# Nanobody design against an AraC effector-binding domain

The target is an AraC effector-binding domain-containing protein: MKYRIVKKRPFSIVGFKKQVPVVTEGTNPEIEAMRELLTDEVMEDLSNLADTEPFGIISVSQATTNELDEPMIDHYLGVAVSSGQTKSYDVLPVERTDWAVFEAVGQFPESLESLWHEIFTEWLPNADYVINEAIPLLWNAEDYTADTKNPVCEVWIPVTPK

The starting nanobody, numbered sequentially along its chain, is: QVQLAESGGGLVQAGGSLRLSCAASGRKVSFTTMGWFRQAPGKERDFVAGINLVPPFTYYADSVKGRFTITRDNYKNTLYLQMDSLKPEDTAVYYCKGSLSFDIYDDENAVWGQGTLVTVSS

Folding the sequences together gives this model.
């Protein structure tokens, strides 16, 4: 399984946050609807703010519960920013950690689905790194900045050295 | 405290089907991932299938892909494993696991069930 290690200083995901209910199967329609927030004007703003890896539009999800102990997802959709510039967008702070970064080339969504499968069935059971449980996974499920002939997606898994 | 309990095991002929259930009891928690493992006599416990809330993704060991289906009722915190086209090599004790981590192999933040026996006769 090919991957690279990236040491990152703190940064933020800058864009939009929405807390949504979990779904029983398929894509979450409330998460899908968040893509409508990425108007041309917003994309220009976010493109100008983006200054660090991971590049492109980044997804983050965190499992949580509401006050009634019902399962919920906190979902973020945005760009990675190290400068501290956020304008009026929502912000997810990401603390210092190392990252295992996995890349797949191919047609979305199949390439990302295959990448998830390889990570969870091949890499995780044999990993030489400790997962940093305090920091959520990141992935770019949309390729707003890459050539559609060879679309690329990345999965970023937070790790610490053994 | 949260506890997991498996059910639905039993004796079935090769080519048959079974559906396993795993129910959570006690304190309610939102597991980030849940999964099934199995242990055949004299062997180590092996991964069978996993399902994550985040990212929302299911994954399977190669030996069961296409034959087994993992599902989860997130409101009841109940996990299922539909097992079709069963083979004698599927004979094992099946264990349910829930984790607060997205890493199904992490035991520090995990809860195991007690297991349910599946026997597949030829």
């Amino acid at each position: 399984m090919k991957y690279r290690i990236v040491k990152k200083r703190p940064f933020s995901i800058v864009g939009f946050k929405k807390q949504v209910p979990v779904v029983t199967e398929g894509t979450n329609p409330e998460i899908e609807a968040m893509r409508e927030l990425l108007t041309d004007e917003v994309m220009e703003d976010l493109s100008n703010l983006a200054d660090t890896e991971p590049f492109g539009i980044i997804s983050v999800s965190q499992a949580t519960t509401n006050e009634l102990d019902e399962p919920m997802i906190d979902h973020y959709l945005g760009v990675a920013v190290s400068s501290g510039q956020t304008k009026s967008y929502d912000v997810l702070p990401v603390e210092r950690t190392d990252w295992a970064v996995f890349e797949a080339v191919g047609q979305f969504p199949e390439s990302l689905e295959s990448l998830w499968h390889e990570i969870f069935t091949e890499w995780l059971p044999n990993a030489d790194y400790v997962i940093n449980e305090a920091i959520p996974l990141l992935w770019n499920a949309e390729d707003y900045t890459a050539d559609t002939k060879n679309p690329v997606c990345e999965v970023w898994i937070p790790v610490t050295p053994k | 405290q949260v506890q997991l309990a498996e059910s639905g095991g039993g004796l079935v002929q090769a080519g048959g089907s079974l559906r396993l259930s795993c129910a959570a009891s006690g304190r309610k928690v939102s597991f980030t991932t849940m999964g099934w493992f199995r242990q055949a006599p004299g062997k180590e416990r092996d991964f069978v299938a996993g399902i994550n809330l985040v990212p929302p993704f299911t994954y399977y060991a190669d030996s069961v892909k296409g034959r087994f289906t993992i599902t989860r009722d997130n409101y009841k915190n109940t996990l299922y494993l539909q097992m079709d086209s069963l083979k004698p090599e599927d004979t094992a004790v099946y264990y349910c696991k829930g984790s607060l981590s997205f890493d199904i192999y992490d035991d520090e933040n995990a809860v195991w069930g007690q297991g349910t026996l599946v026997t597949v006769s030829s």

All structures and outcomes here come from computed predictions, not from measurements of binding.

## The CDR2 and CDR3 contacts

Problem: In step 1, what does p.Pro55Asn/p.Asp103Glu do to the nanobody? Pro55 in CDR2 rests on the target's Trp116 and Leu137, and Asp103 in CDR3 on its Leu124.

Solution: Predicted binding is far weaker, so the starting design remains the parent. No reliable pose emerges. Losing proline's rigid, nonpolar ring may matter, but either mutation could be responsible.

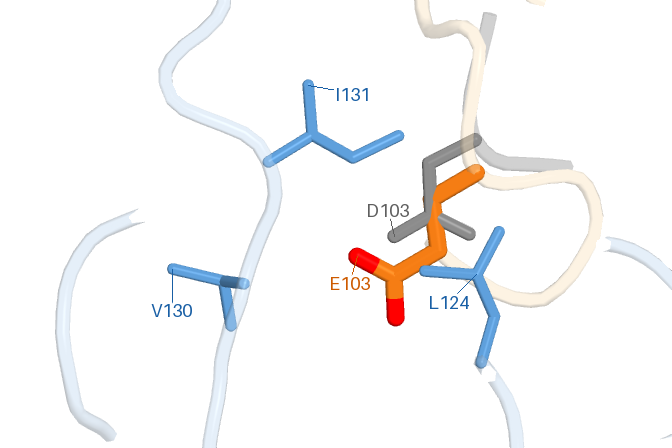
p.Asp103Glu near Leu124, Val130 and Ile131, with the old side chain gray, the new one orange and target residues blue. Here and below, any dashes link polar atoms that lie close in one sampled model; the discussion ignores those that don't recur across predictions.

Problem: How does p.Ser101Lys/p.Asp103Thr/p.Tyr105Gln fare in step 2? On the target, Ser101 hydrogen-bonds to Glu133, Asp103 touches Leu124, and Tyr105 covers Leu124 and Pro125.

Solution: Computed binding goes down, and the parent stays. Lys101 lies against Glu133, while Thr103 hydrogen-bonds to it and adds contacts with the target's Phe120 and Ile131. Gln105 finds no stable partner, a loss that may outweigh those gains.

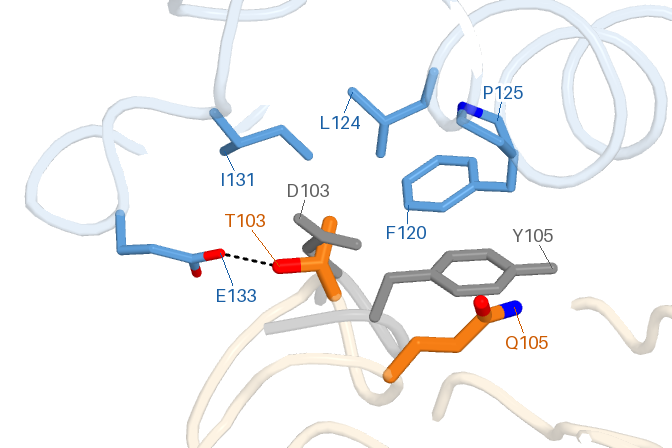
p.Asp103Thr/p.Tyr105Gln with target Phe120, Leu124, Pro125, Ile131 and Glu133.

Problem: Step 3 is p.Leu100Lys/p.Glu108Lys, at CDR3 positions that make no lasting target contact. Does their charge matter?

Solution: Predicted binding is essentially unchanged, and the parent is retained. Neither lysine engages the target, which probably explains the indifference, although nearby binder residues gain contact with the target's Glu133.

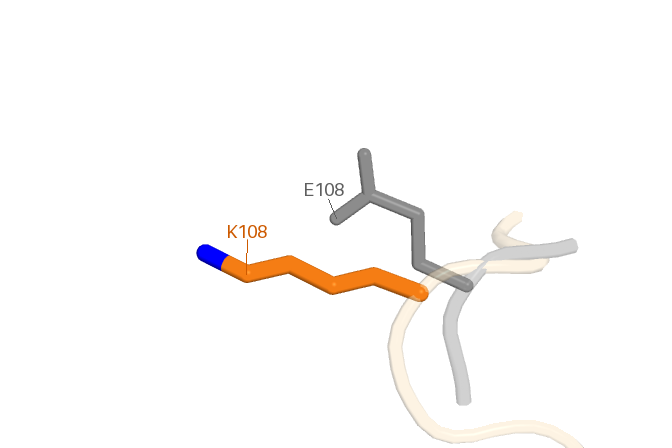
p.Glu108Lys, with no target residue close enough to draw.

Problem: What follows from p.Val54Ile/p.Tyr59Phe/p.Tyr105Ala in step 4? Val54 sits against the target's Ser61, Ala63 and Ile73, Tyr59 against its Phe120 and Thr121, and Tyr105 against its Leu124 and Pro125.

Solution: The combination is computed to be strongly unfavorable and is dropped. The complex cannot be placed with confidence. Alanine removes a whole ring from a nonpolar patch, a plausible cause, though the subtler mutations may contribute.

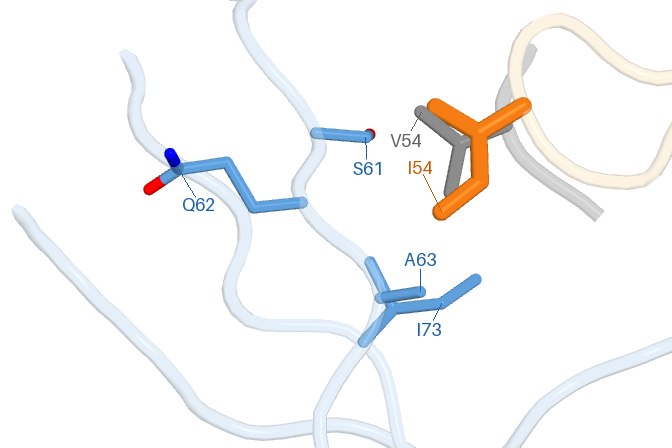
p.Val54Ile beside target Ser61, Gln62, Ala63 and Ile73.

Problem: Step 5 brings p.Pro55Arg/p.Tyr59Val/p.Asn109His. Pro55 meets the target's Trp116 and Leu137, Tyr59 meets its Phe120 and Thr121, and Asn109 in CDR3 grazes its Glu133. What changes?

Solution: Predicted binding is weaker, so the parent stands. Arg55 forms salt bridges with the target's Glu113 and Glu142 and contacts its Trp116 and Trp139. Val59 keeps both partners, and His109 leans on Glu133. These contacts do not readily explain the decline, though binder Leu53 does lose the target's Val22.

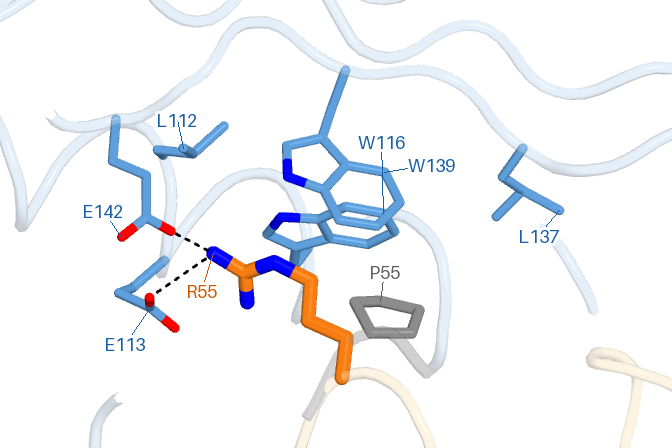
p.Pro55Arg among target Glu113, Trp116, Leu137, Trp139 and Glu142.

Problem: What is the effect of p.Ser101Ile/p.Asp103Glu/p.Tyr105Ile in step 6? Ser101 has a hydrogen bond to the target's Glu133, Asp103 adjoins its Leu124, and Tyr105 spans its Leu124 and Pro125.

Solution: Computed binding goes down sharply, and none is kept. Ile101 touches Glu133 without the hydrogen bond, Glu103 stays on Leu124, and Ile105 reaches only Pro125. A branched aliphatic group may cover this patch less well than a flat ring.

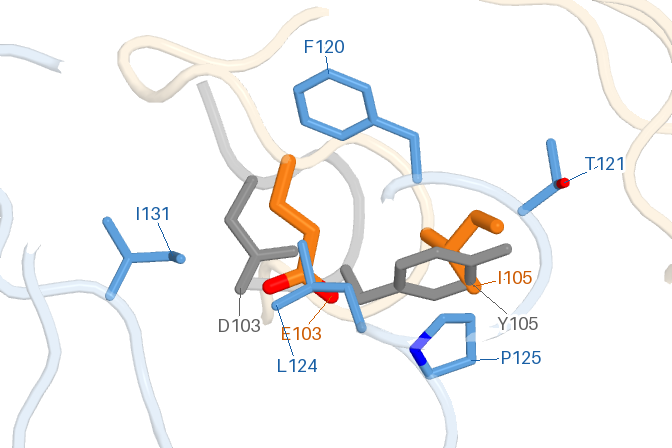
p.Asp103Glu/p.Tyr105Ile near target Phe120, Leu124, Pro125 and Ile131.

## Around the target's Phe120 and Val22

Problem: How does the interface respond to p.Phe57Ile/p.Phe102Leu in step 7? Phe57 lies on the target's Trp116, His117 and Phe120, and Phe102 on its Phe120, Ile131, Leu137 and Ile157.

Solution: Predicted binding is stronger, and this design becomes the parent. Ile57 retains Trp116 and Phe120, while binder Tyr59 picks up His117. Leu102 retains Ile131 and Leu137, and its backbone hydrogen-bonds to the target's Glu133. Binder Asp106 no longer sits close to that like charge. Smaller hydrophobic groups may let the loops settle better, though the two mutations cannot be credited separately.

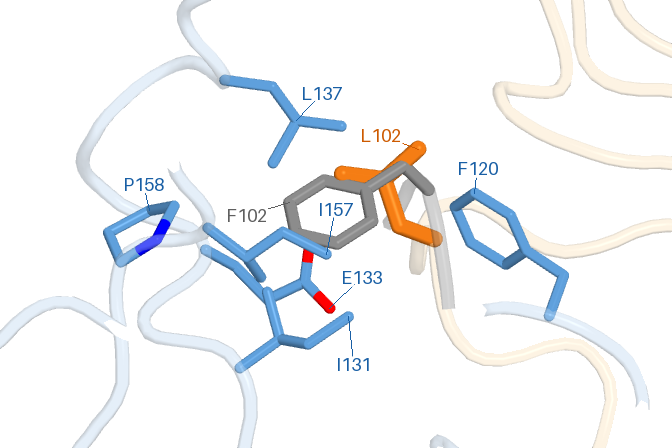
p.Phe102Leu with target Phe120, Ile131, Glu133, Leu137 and Ile157.

Problem: In step 8, what comes of p.Asn52Arg/p.Leu53Ile/p.Tyr105Phe? Asn52 skims the target's Phe120, Leu53 contacts its Val22 and Ile73, and Tyr105 now rests on its Pro125.

Solution: Computed binding goes down steeply, leaving the parent in place. There is no dependable pose to inspect. A long, charged arginine may fit poorly beside Phe120, but the cause is unresolved.

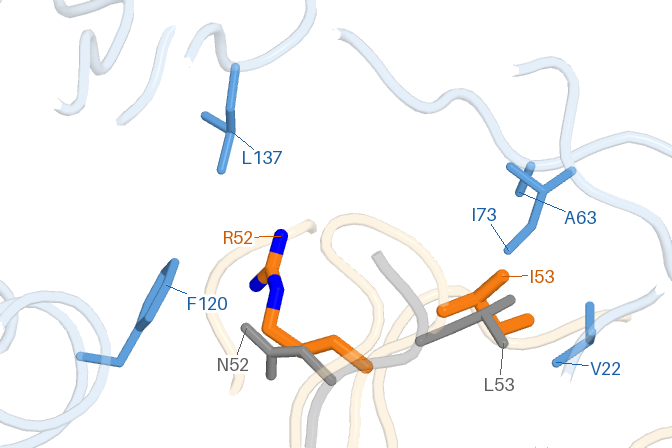
p.Asn52Arg/p.Leu53Ile near target Val22, Ala63, Ile73, Phe120 and Leu137.

Problem: Step 9 is p.Tyr59Asn/p.Leu102Tyr. Tyr59 lies along the target's His117, Phe120 and Thr121, while Leu102 touches its Ile131 and Leu137 and bonds through the backbone to Glu133. What results?

Solution: Predicted binding is much weaker, and the pair is discarded. Tyr102 keeps leucine's contacts and adds Phe120, but Asn59 holds only Thr121. Binder Tyr60 loses its backbone hydrogen bond to His117, and binder Asp106 again approaches Glu133. Reduced coverage of the target's helix is a likely contributor.

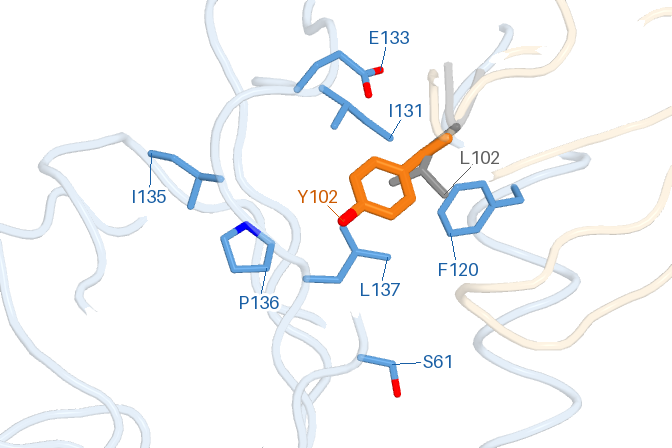
p.Leu102Tyr amid target Phe120, Ile131, Glu133 and Leu137.

Problem: What happens with p.Thr33Ser/p.Leu53Glu in step 10? Thr33 in CDR1 has no consistent target partner, and Leu53 sits against the target's Val22 and Ile73.

Solution: The pair is computed to be favorable and passes into the new parent. Ser33 remains uninvolved, and Glu53 only brushes the target's Val22, Ala63 and Ile73. Elsewhere, binder Tyr105 regains the target's Leu124 and hydrogen-bonds to the backbone of its Phe120. The benefit may therefore be indirect, through a shift in how the nanobody sits.

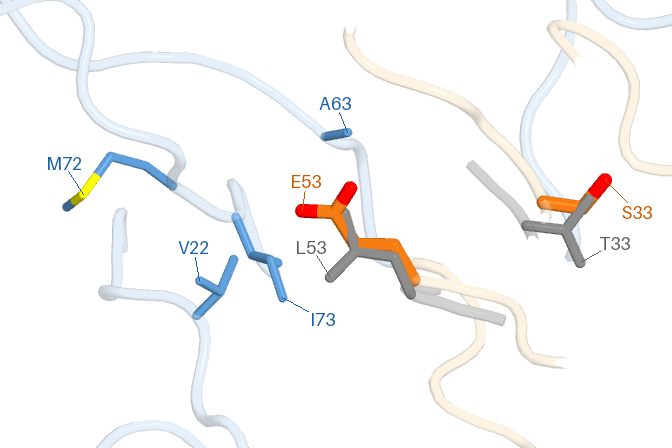
p.Thr33Ser/p.Leu53Glu with target Val22, Ala63, Met72 and Ile73.

## The target's helix and Glu133 loop

Problem: Where does p.Leu100Asn/p.Tyr105Val lead in step 11? Leu100 is at the fringe of the target's Glu133. Tyr105 hydrogen-bonds to the backbone of the target's Phe120 and covers Phe120, Leu124 and Pro125.

Solution: Predicted binding is far weaker, so the parent continues. Asn100 has no steady partner, and Val105 scarcely reaches Phe120. Valine is short and has no side-chain hydrogen-bond donor, which probably accounts for much of the loss.

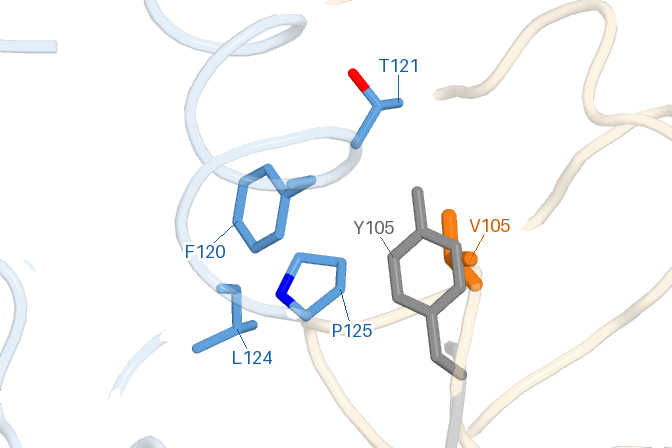
p.Tyr105Val facing target Phe120, Thr121, Leu124 and Pro125.

Problem: Step 12 introduces p.Ser101Thr/p.Tyr105Lys. Ser101 hydrogen-bonds to the target's Glu133, and Tyr105 to its Phe120 backbone while lying over Leu124 and Pro125. How does the design fare?

Solution: Computed binding goes down a long way, and both mutations are left behind. Thr101 merely touches Glu133, and Lys105 only Pro125. Both hydrogen bonds disappear, and lysine's flexible chain seems a poor substitute for the ring.

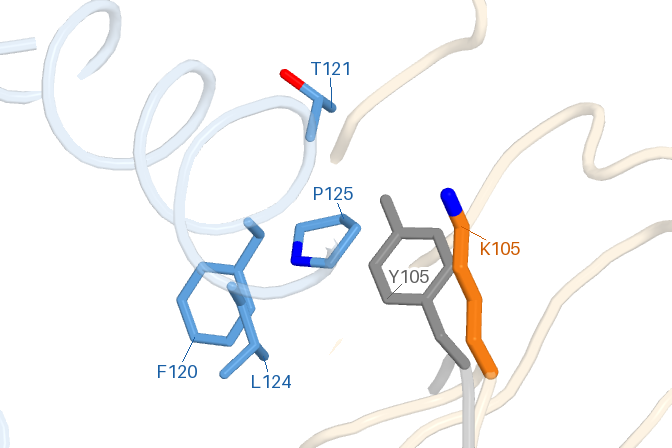
p.Tyr105Lys near target Phe120, Thr121, Leu124 and Pro125.

Problem: What does p.Tyr59Asp/p.Ser101Asp do in step 13? Tyr59 contacts the target's His117, Phe120 and Thr121, and Ser101 hydrogen-bonds to its Glu133.

Solution: This pair is computed to be highly unfavorable and is not adopted. The prediction settles on no trustworthy arrangement. Asp101 could repel Glu133, and Asp59 would put a small, charged group where a ring covered the helix.

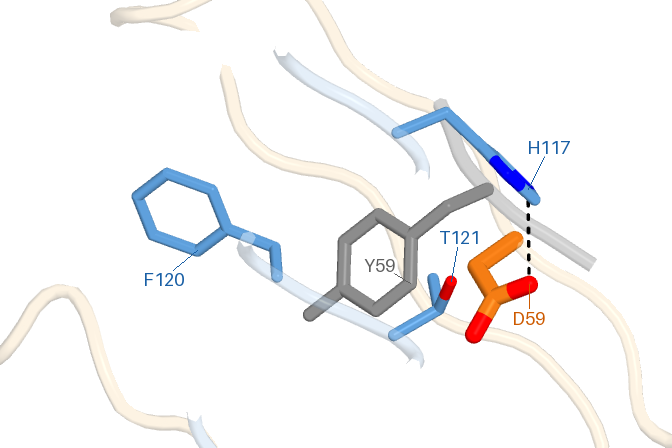
p.Tyr59Asp beside target His117, Phe120 and Thr121.

Problem: In step 14, how does p.Thr32Lys/p.Ser101Arg/p.Asp103Asn affect the complex? Thr32 in CDR1 makes no regular contact, Ser101 hydrogen-bonds to the target's Glu133, and Asp103 rests on its Leu124.

Solution: Computed binding goes up, and all three are carried forward. Lys32 forms a salt bridge with Glu133, Arg101 lies against the same glutamate, and Asn103 stays on Leu124. Binder Leu102 also gains the target's Phe120. Adding positive charges and removing a negative one plausibly suits this acidic spot, although no mutation is tested alone.

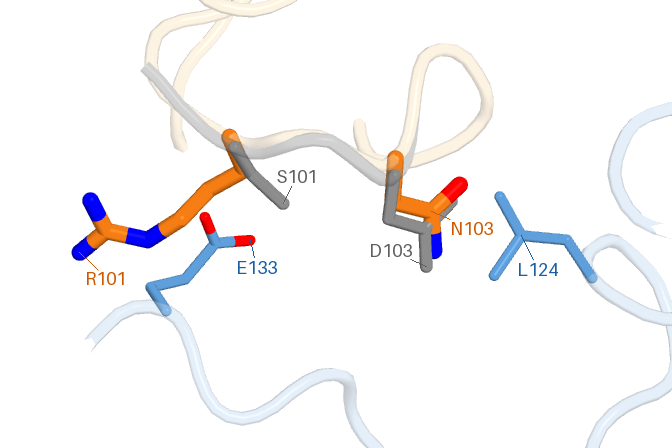
p.Ser101Arg/p.Asp103Asn with target Leu124 and Glu133.

## The patch at the target's Leu124 and Pro125

Problem: Step 15 is p.Thr58Phe/p.Tyr105His. Thr58 in CDR2 lightly touches the target's His117, while Tyr105 bonds to its Phe120 backbone and covers Phe120, Leu124 and Pro125. What is the outcome?

Solution: Predicted binding is much weaker, and the parent is kept. Phe58 only grazes the target's Thr24 and His117. His105 retains just Pro125, perhaps because its smaller ring cannot reach the backbone. Framework Asn74 also loses the target's Val22 and Pro71.

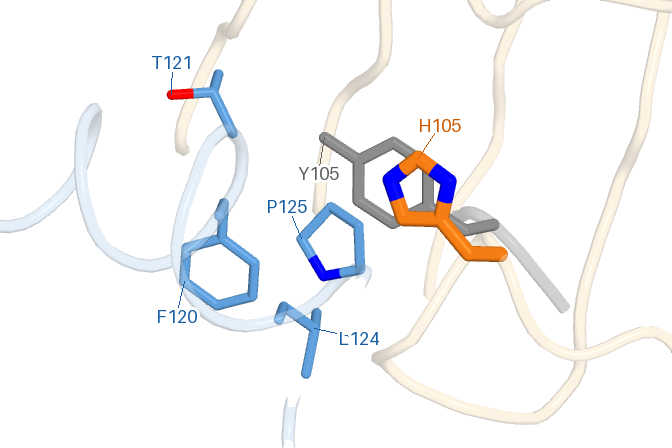
p.Tyr105His near target Phe120, Thr121, Leu124 and Pro125.

Problem: What follows p.Asn52His/p.Ile57Tyr/p.Tyr105Phe in step 16? Asn52 contacts the target's Phe120, Ile57 its Trp116 and Phe120, and Tyr105 its Phe120, Leu124 and Pro125, with the hydrogen bond to Phe120.

Solution: Computed binding goes down markedly, so the set is abandoned. His52 keeps Phe120, but Tyr57 holds only Trp116 and Phe105 only Pro125. Phenylalanine lacks the hydroxyl for the hydrogen bond, suggesting that a ring alone is insufficient, though the CDR2 mutations may share the blame.

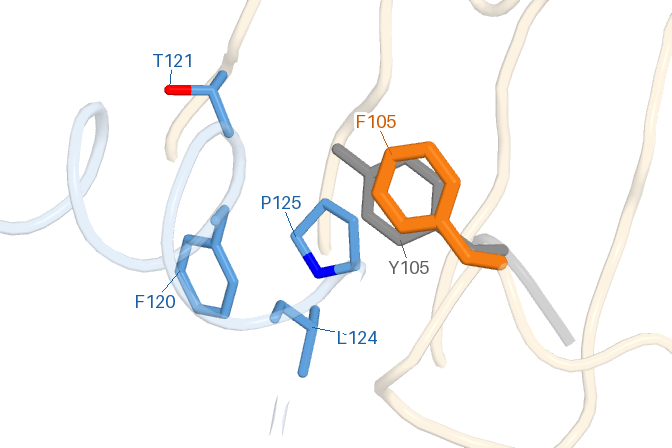
p.Tyr105Phe alongside target Phe120, Thr121, Leu124 and Pro125.

Problem: How does p.Asn103His/p.Tyr105Ala turn out in step 17? Asn103 touches the target's Leu124, and Tyr105 lies across its Phe120, Leu124 and Pro125, bonded to the Phe120 backbone.

Solution: The pair is computed to be very unfavorable, and the parent stays. His103 takes over the hydrogen bond and contacts Phe120 and Leu124, while Ala105 loses touch with the target. Supplying the bond from another position apparently does not make up for the missing ring.

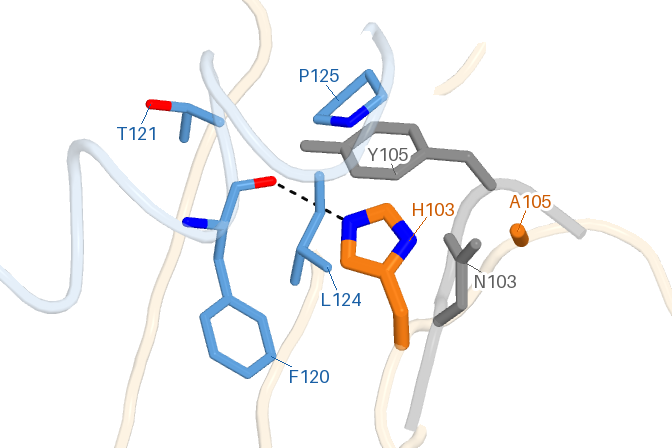
p.Asn103His/p.Tyr105Ala with target Phe120, Thr121, Leu124 and Pro125.

Problem: What does p.Glu53Gln/p.Arg101Leu/p.Tyr105Trp bring in step 18? Glu53 now contacts the target's Ala63, Arg101 its Glu133, and Tyr105 its Phe120, Leu124 and Pro125, hydrogen bond included.

Solution: Predicted binding holds about level, so the parent is not replaced. Gln53 and Leu101 keep the same partners, hinting that charge is not essential at either position. Trp105 preserves the hydrogen bond and covers Leu124 and Pro125, probably because it, like tyrosine, combines a large ring with a donor.

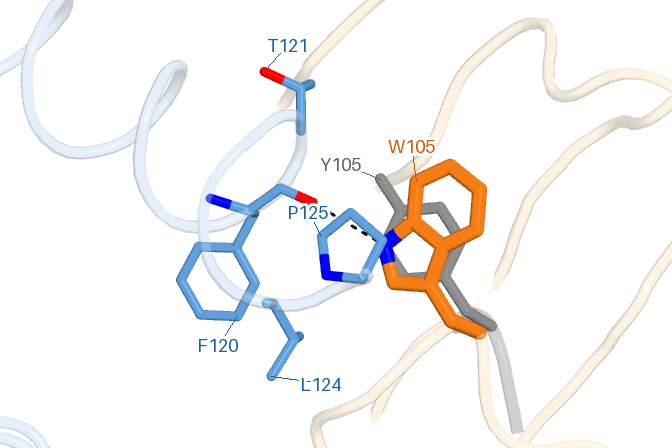
p.Tyr105Trp against target Phe120, Thr121, Leu124 and Pro125.

## The whole interface

The best design comes from step 14 and carries p.Thr32Lys/p.Thr33Ser/p.Leu53Glu/p.Phe57Ile/p.Ser101Arg/p.Phe102Leu/p.Asp103Asn. Its predicted binding is far stronger than the starting design's, and its interface is modelled with confidence.

Its sequence is: QVQLAESGGGLVQAGGSLRLSCAASGRKVSFKSMGWFRQAPGKERDFVAGINEVPPITYYADSVKGRFTITRDNYKNTLYLQMDSLKPEDTAVYYCKGSLRLNIYDDENAVWGQGTLVTVSS

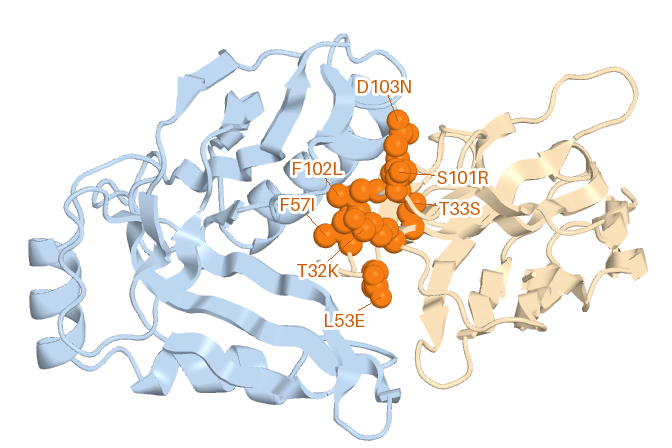
The final complex, with the target pale blue, the binder pale orange and side chains that differ from the start as orange spheres.

Since mutations always come in groups, each preference is an inference. The predictions favor nonpolar coverage of the target's Trp116, Phe120, Ile131 and Leu137, supplied by binder Pro55, Ile57 and Leu102, with Tyr59 along the helix. At binder position 105 they favor tyrosine, or tolerate tryptophan: a large ring that covers the target's Leu124 and Pro125 and donates a hydrogen bond to its Phe120 backbone.

Near the target's Glu133, they favor a positive partner such as binder Lys32, together with arginine or leucine at 101 and neutral Asn103. On the target's strands, binder Val54 fits against Ser61, Ala63 and Ile73, while position 53 accepts glutamate or glutamine. Binder Lys28 pairs with the target's Asp69, and framework Asn74 and Tyr75 meet its Val22 and Pro71, though none of these three is varied.

The predictions argue against an acid facing the target's Glu133, against replacing binder Pro55 or Tyr59 with the residues tried, and above all against a side chain at 105 that lacks either the large ring or the donor.